Binder replacements against Spiroplasma dihydrofolate reductase

The target was dihydrofolate reductase from Spiroplasma.

Target sequence: MIKLIWAQTKSGIIGKDNKLPWKISQEMAFFKAMTINKAILMGRKTFEAIGSKALPDRQNFVLSSQNTSNSDNLEWIKDVNELIQKYKNNNKEDLMVIGGSQVYKLLFPFADELIVSIIKKDYDGDTKFPDLSFSDFRVYSEEEYDDFIVKKYERIF

Starting binder sequence: EDLSSMSLEEKYSYAKDMMEDLYNKNKDKLSDSEKEEYESYFEKLEDMKKKGASPEELVDLMWDFSDKLEEDTNEEIYEFYIFVMKLLL

A model of the two together, with the target as the first chain:
């Protein structure tokens, strides 16, 4: 399955100055729990924002026109077509799309699920989640944490 | 290196080293009362270690520590932020 995972403010802010505007340890623990032992897809700027190293215990895919050498658990790709073919209609393995804004927009038409953390406090930022319609999705789960609420959406059509 | 899978004791050891390094690089800019406040964080860290506080609680302490220094954007504070994230991710 292809799943988008992100955290945002109520107004849709996802970033400021190439980092998260908030510091919420429990939300990072949730992110790890949702992505561990899965494939993850990110853009080059997101890879740089996490320290330019593959996240451990996950197969990392980085979308970029400029390839460098691959390593264990890190693969550079120039387009997403092979990943879409592999993970679309695959009920045994998940591709977790972890950002940024352009990669969310690119993969959104193929997403089976959306996993959204809504941060309870307001934060200013310079980057928003893309303006995309969720009309093809329904909320199937809500879970409340101290500082955020997780909403999970499934595609209906 | 996978910092997130380290033992809790190892995380505390690295956290202490990183906090000391950041403090020592910035302490010449601080008043005596500010130095006492920052030094109190090392007492808090030791108390948390004795209680076996979770990695999430450790990370929250480290972020609170660095937030008091973030009046200026500099590379040392950004590297500390990245390091702290890696303790959980």
């Amino acid at each position: 399955m292809i799943k988008l995972i992100w955290a945002q403010t109520k107004s849709g802010i996802i970033g400021k100055d190439n980092k998260l505007p908030w510091k919420i340890s429990q939300e990072m623990a949730f992110f790890k729990a949702m992505t561990i032992n899965k494939a993850i897809l990110m853009g080059r700027k997101t890879f740089e924002a996490i320290g330019s190293k593959a996240l451990p215990d996950r197969q990392n895919f980085v979308l970029s026109s400029q390839n460098t050498s691959n390593s264990d658990n890190l693969e550079w790709i120039k387009d997403v077509n092979e990943l879409i073919q592999k993970y679309k209609n695959n009920n045994k393995e998940d591709l977790m799309v972890i950002g940024g804004s352009q990669v969310y927009k690119l993969l959104f038409p193929f997403a089976d699920e959306l996993i959204v953390s809504i941060i309870k406090k307001d934060y200013d930022g310079d980057t928003k989640f893309p303006d995309l319609s969720f009309s093809d999705f329904r909320v199937y789960s809500e879970e409340e944490y101290d500082d955020f609420i997780v909403k999970k959406y499934e595609r209906i059509f | 290196e996978d910092l997130s899978s380290m033992s809790l004791e190892e995380k505390y050891s690295y956290a202490k080293d990183m906090m000391e390094d950041l403090y020592n690089k910035n302490k010449d800019k601080l008043s005596d009362s500010e130095k006492e406040e920052y030094e109190s964080y090392f007492e808090k860290l030791e108390d948390m270690k004795k209680k076996g506080a979770s990695p999430e609680e450790l990370v929250d302490l480290m972020w609170d520590f660095s937030d008091k220094l973030e009046e200026d954007t500099n590379e040392e504070i950004y590297e500390f932020y990245i390091f702290v994230m890696k303790l959980l991710l």

All structures and binding outcomes here were computed, and no affinity measurement backs them up.

The first step combined E56Q, Y81E and K86I in the binder, and the variant ranked lower than the starting design. In the original, E56 on helix 3 lay against target S25 and A29, with a backbone hydrogen bond to S25. On helix 4, Y81 rested on target K19 and K23, and K86 sat near the like charge of target K53. The variant could not be placed reliably on the target, so no new contacts could be read and no single replacement blamed. The starting design remained the reference, the best so far on which each step was built.

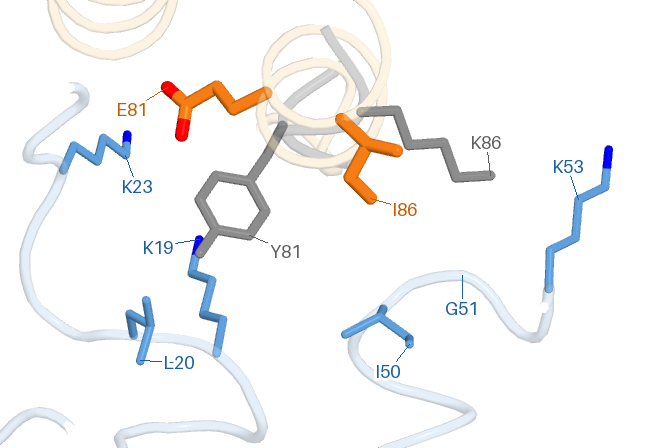
Y81E and K86I laid onto the earlier pose near target K19, K23 and K53, with old side chains gray, new ones orange and target residues blue. Each close-up shows one of several predicted models, with close polar atoms joined by dashes; the text counts only contacts that most of the models share.

Next came D2Y, which left predicted binding about the same. D2, in the binder's N-terminal loop, had touched target P56 while lying close to the negative D57. Tyrosine removed that charge but found no stable contact, and binder S4 lost its hydrogen bond to target K32. Relief from repulsion may have been offset by those losses, and the replacement was not kept.

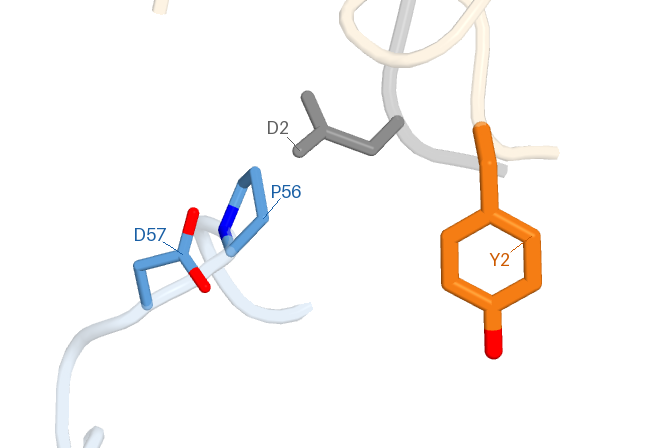
D2Y beside target P56 and D57.

Y81F on its own was predicted to diminish binding sharply. Phenylalanine kept the ring that had lain on target K19 and K23 and lacked only the hydroxyl, yet the binder no longer settled into a dependable pose. The hydroxyl may have suited these charged surroundings, but Y81 had shown no hydrogen bond to the target, so the contacts did not explain the size of the drop. Tyrosine stayed.

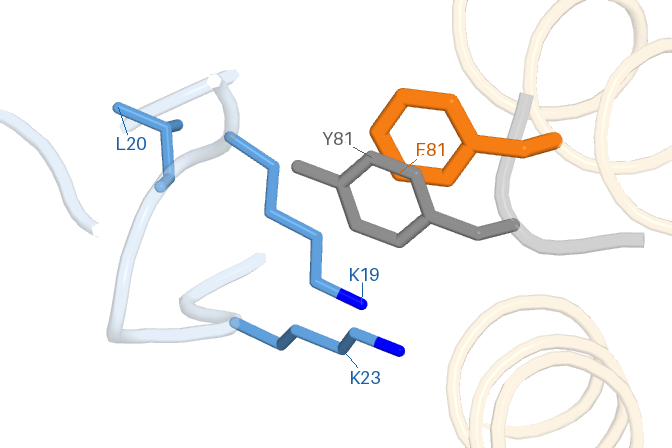
Y81F near target K19, L20 and K23.

With L88Y, the design was expected to be a much weaker binder. L88, at the end of helix 4, had nestled against target S25 and M28. The larger tyrosine may have been hard to accommodate among its neighbors in this design, though without a trustworthy pose that was only a guess. The reference was unchanged.

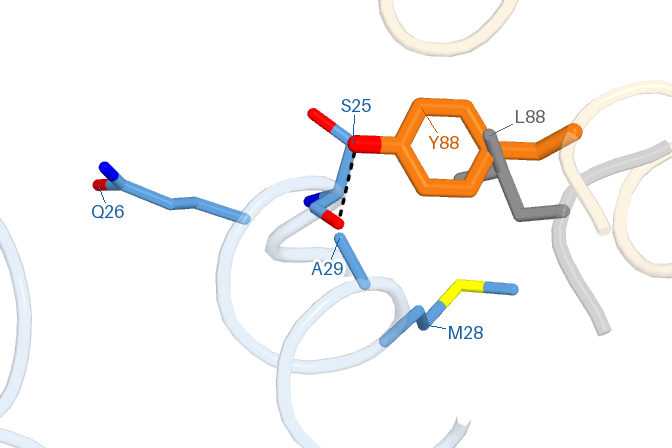
L88Y near target S25, M28 and A29.

The combination of D2N, W63F and K86Q ranked higher and became the reference. N2 kept the contact with target P56 without putting a negative charge beside D57. Likewise, Q86 removed a positive charge near target K53, and only grazed that residue and I50. On helix 3, W63 had covered target K23, I24, S25 and M28, whereas the smaller F63 touched K23 and M28.

Elsewhere, binder E76 gained a salt bridge to target K19, Y78 hydrogen-bonded to the backbone of target A49, and Y81 traded target K19 for M28. Less repulsion and a resettled interface were both plausible reasons for the gain, but the replacements arrived together and had to share the credit.

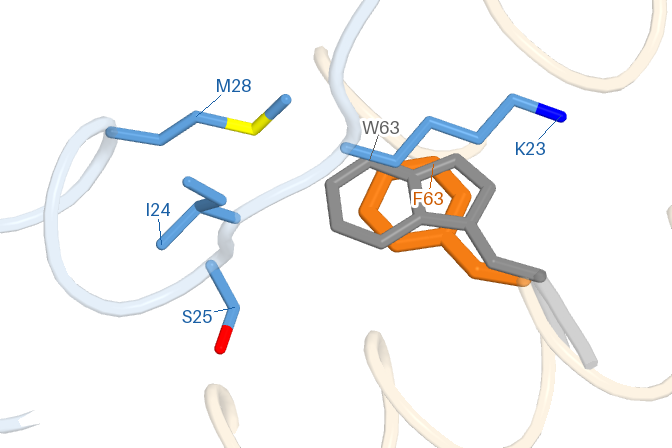
W63F against target K23, I24, S25 and M28.

L88Y was then tried on this reference, where it was predicted to boost binding. In place of leucine's contacts with target S25 and M28, Y88 stretched along M28, A29 and K32 in the target helix and made a backbone hydrogen bond to K32. An aromatic ring is well suited to lying over methionine and the carbon chain of lysine. Binder F63 also picked up target I24 and S25, and binder S66 hydrogen-bonded to target K23.

The same replacement had therefore given opposite results in different backgrounds. Positions 63 and 88 both bordered target M28, so shrinking the tryptophan may have made room for tyrosine, although W63F was never tested alone. Y88 was carried forward.

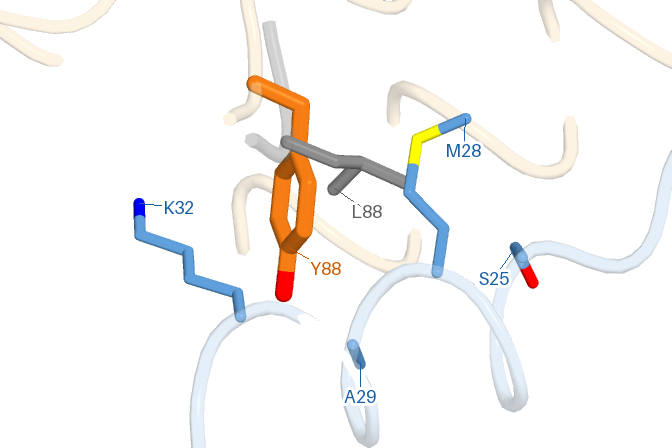
L88Y alongside target S25, M28, A29 and K32.

The single replacement N2Y ranked lower and was set aside. Tyrosine lay on target P56 just as asparagine had, adding no new partner. Meanwhile, the salt bridges from binder E70 to target K23 and from binder E76 to target K19 disappeared. Their loss could account for the decline, though the local contacts did not reveal why they broke.

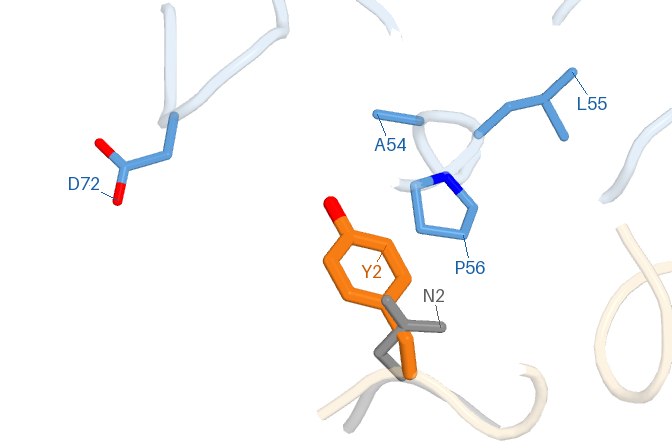
N2Y near target A54, L55 and P56.

When N2Y was combined with E56L and E76D, the result was expected to be a stronger binder, and all three entered the reference. Y2 again rested on target P56, now with a hydrogen bond to target N73. E56 had been touching target S25, Q26 and A29, and L56 retained S25 and A29. The shorter D76, in the loop before helix 4, preserved the salt bridge to target K19, while binder S66 lost its bond to target K23.

Leucine plausibly suited the small, uncharged serine and alanine better than a carboxylate did. Since N2Y alone had ranked lower, the gain apparently needed one or both of its companions, but their shares could not be separated.

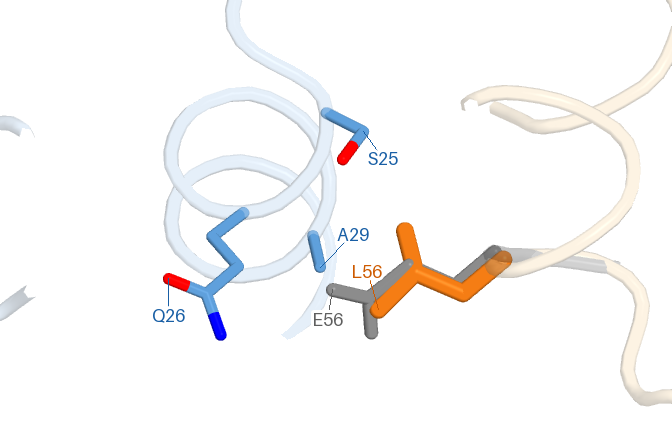
E56L facing target S25, Q26 and A29.

S5K together with A53K was predicted to boost binding, and the pair was kept. Neither of these binder loop positions had been in lasting contact with the target. K5 now formed a salt bridge with target D57, while the binder's new K53 still had no stable partner. That made S5K the likelier contributor, though it was not isolated. The N-terminal loop, which had begun with an acid near target D57, now offered it a complementary charge.

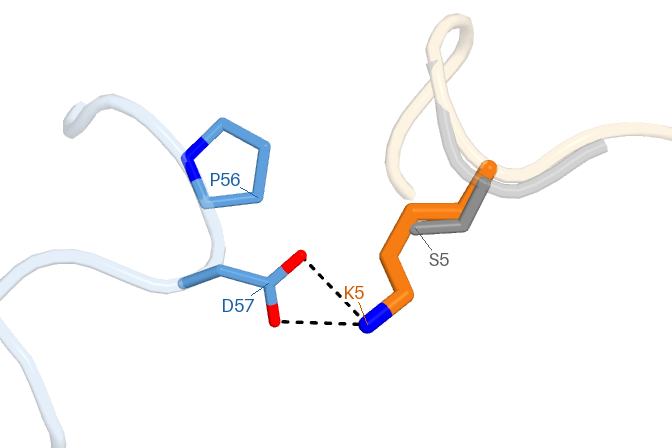
S5K near target P56 and D57.

A step with D17K, E34Q and Y78N ranked about level with the reference and was not adopted. Binder positions 17 and 34, on helices 1 and 2, had no persistent target contact before or after. On helix 4, N78 still touched target K19 but gave up tyrosine's packing on target A49 and its hydrogen bond to that residue's backbone. Those contacts seemed dispensable, unless the other replacements made up for them.

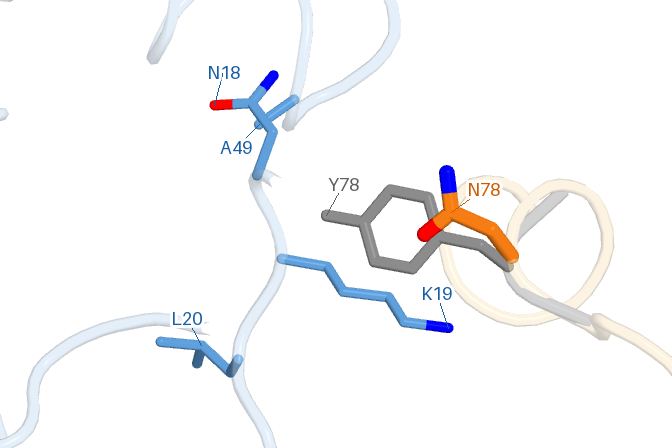
Y78N near target K19 and A49.

F42I, Y78N and Y81F together gave what was expected to be a weaker binder, so the reference stood. Position 42 on helix 2 did not engage the target in either form, though changing it could have affected the binder's own packing. N78 again let go of target A49, and F81 kept target K23 but lost M28. Binder D76 also lost its salt bridge to target K19, while S66 regained its bond to target K23. Y81F was the natural suspect given its earlier result alone, but this step could not single it out.

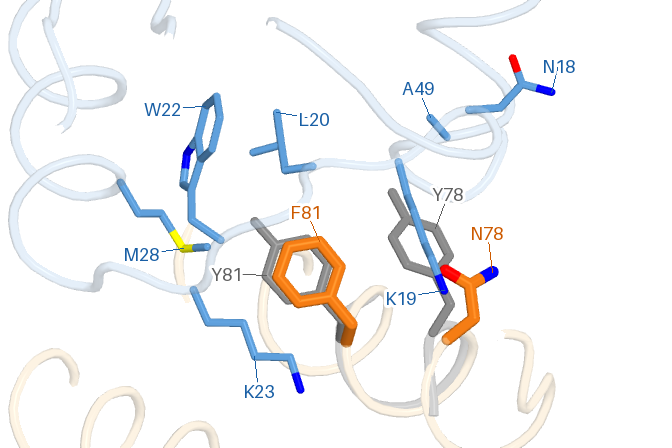
Y81F and Y78N near target K19, K23, M28 and A49.

P55T made no appreciable difference to predicted binding and was left out. This position at the start of binder helix 3 had no regular contact with the target as either proline or threonine, which fitted the flat result.

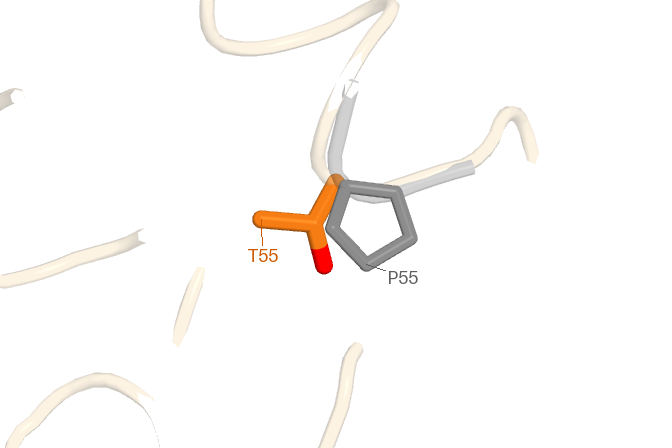
P55T, with no target residue close enough to be drawn.

The replacements E43K, L56E and D76P ranked far lower and were dropped. Position 43 on helix 2 had no sustained target contact either way. Returning to glutamate at 56 kept target S25 but lost A29, and proline at 76 removed the salt bridge to target K19. Binder I82 also came away from target G51, and the return of binder S66's bond to target K23 evidently did not compensate. Any of the losses could have mattered, as could the constraint that proline placed on the loop.

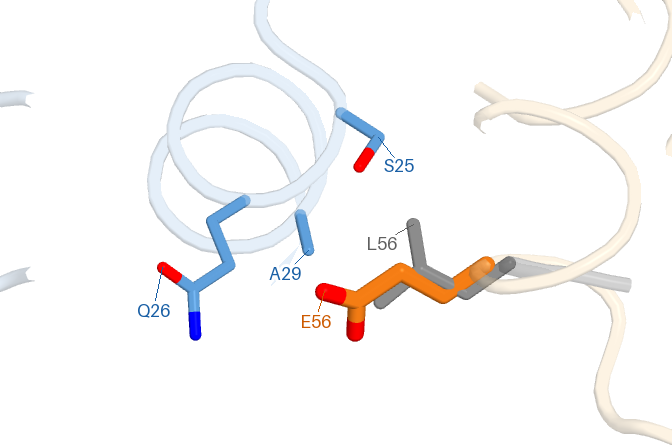
L56E beside target S25, Q26 and A29.

With D67E, E70D and I77T, predicted binding was roughly unchanged, and the reference was retained. All three binder positions faced target K23. On helix 3, D70 maintained its salt bridge, but the longer E67 only brushed the lysine, as did T77 in the following loop, where isoleucine had packed against it. Binder Y81 lost target M28, and S66 hydrogen-bonded to target K23. The lysine seemed to tolerate some reshuffling of its partners, perhaps because an acid still held it.

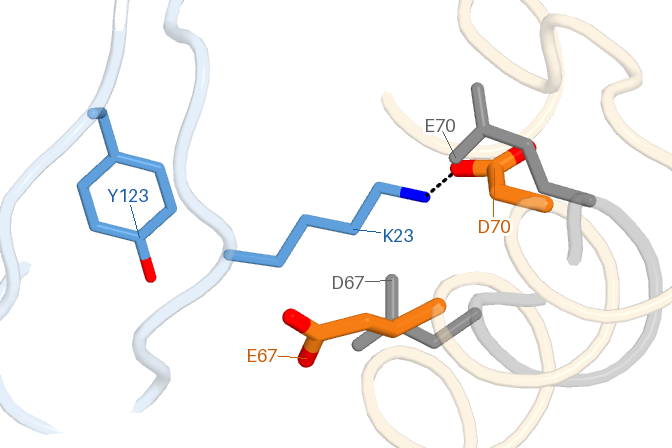
E70D and D67E near target K23 and Y123.

E75K paired with Y78N also ranked about the same and was not carried forward. Binder loop position 75 had no steady partner on the target with either charge. N78 once more kept target K19 and lost A49, while binder S66 bonded to target K23. This supported the inference that tyrosine was not essential at 78. The S66 bond, having appeared in higher, lower and level variants, was a poor guide to outcome.

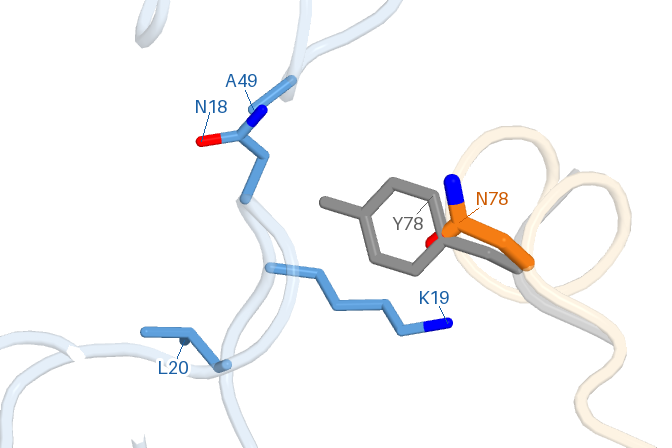
Y78N beside target N18, K19, L20 and A49.

The best design overall was the reference reached with S5K and A53K. It ranked far higher than the start, had a confidently predicted interface, and carried D2Y, S5K, A53K, E56L, W63F, E76D, K86Q and L88Y.

Final binder sequence: EYLSKMSLEEKYSYAKDMMEDLYNKNKDKLSDSEKEEYESYFEKLEDMKKKGKSPLELVDLMFDFSDKLEEDTNEDIYEFYIFVMQLYL

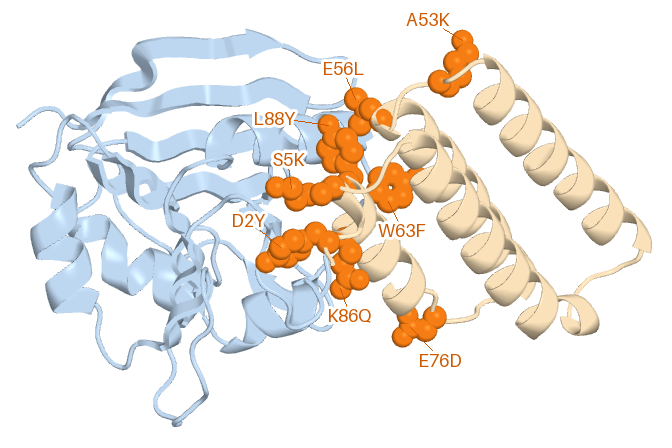
The whole final complex, with the target pale blue, the binder pale orange and side chains that differ from the start as orange spheres.

For this target, the predictions favored a hydrophobic and aromatic face around target M28, supplied by binder F63, Y81, M85, Y88 and L89, with L89 also reaching target F31 and L55 and making a backbone hydrogen bond to R58. Beside it, binder L56 covered target S25 and A29, and D60 hydrogen-bonded to S25. Around that core they favored complementary charges: acids at binder 67 and 70 for target K23, an acid at 76 for target K19, and lysine at 5 for target D57. Neutral residues at binder 2 and 86 avoided like charges near target D57 and K53.

The predictions argued against replacing binder Y81, since every variant that did so ranked lower, and against combining an acid at 56 with proline at 76. Binder positions 55 and 78 looked more forgiving. Tyrosines at binder 2 and 88 were favored only in the right company, with Y88 ranking higher once N2, F63 and Q86 were in place.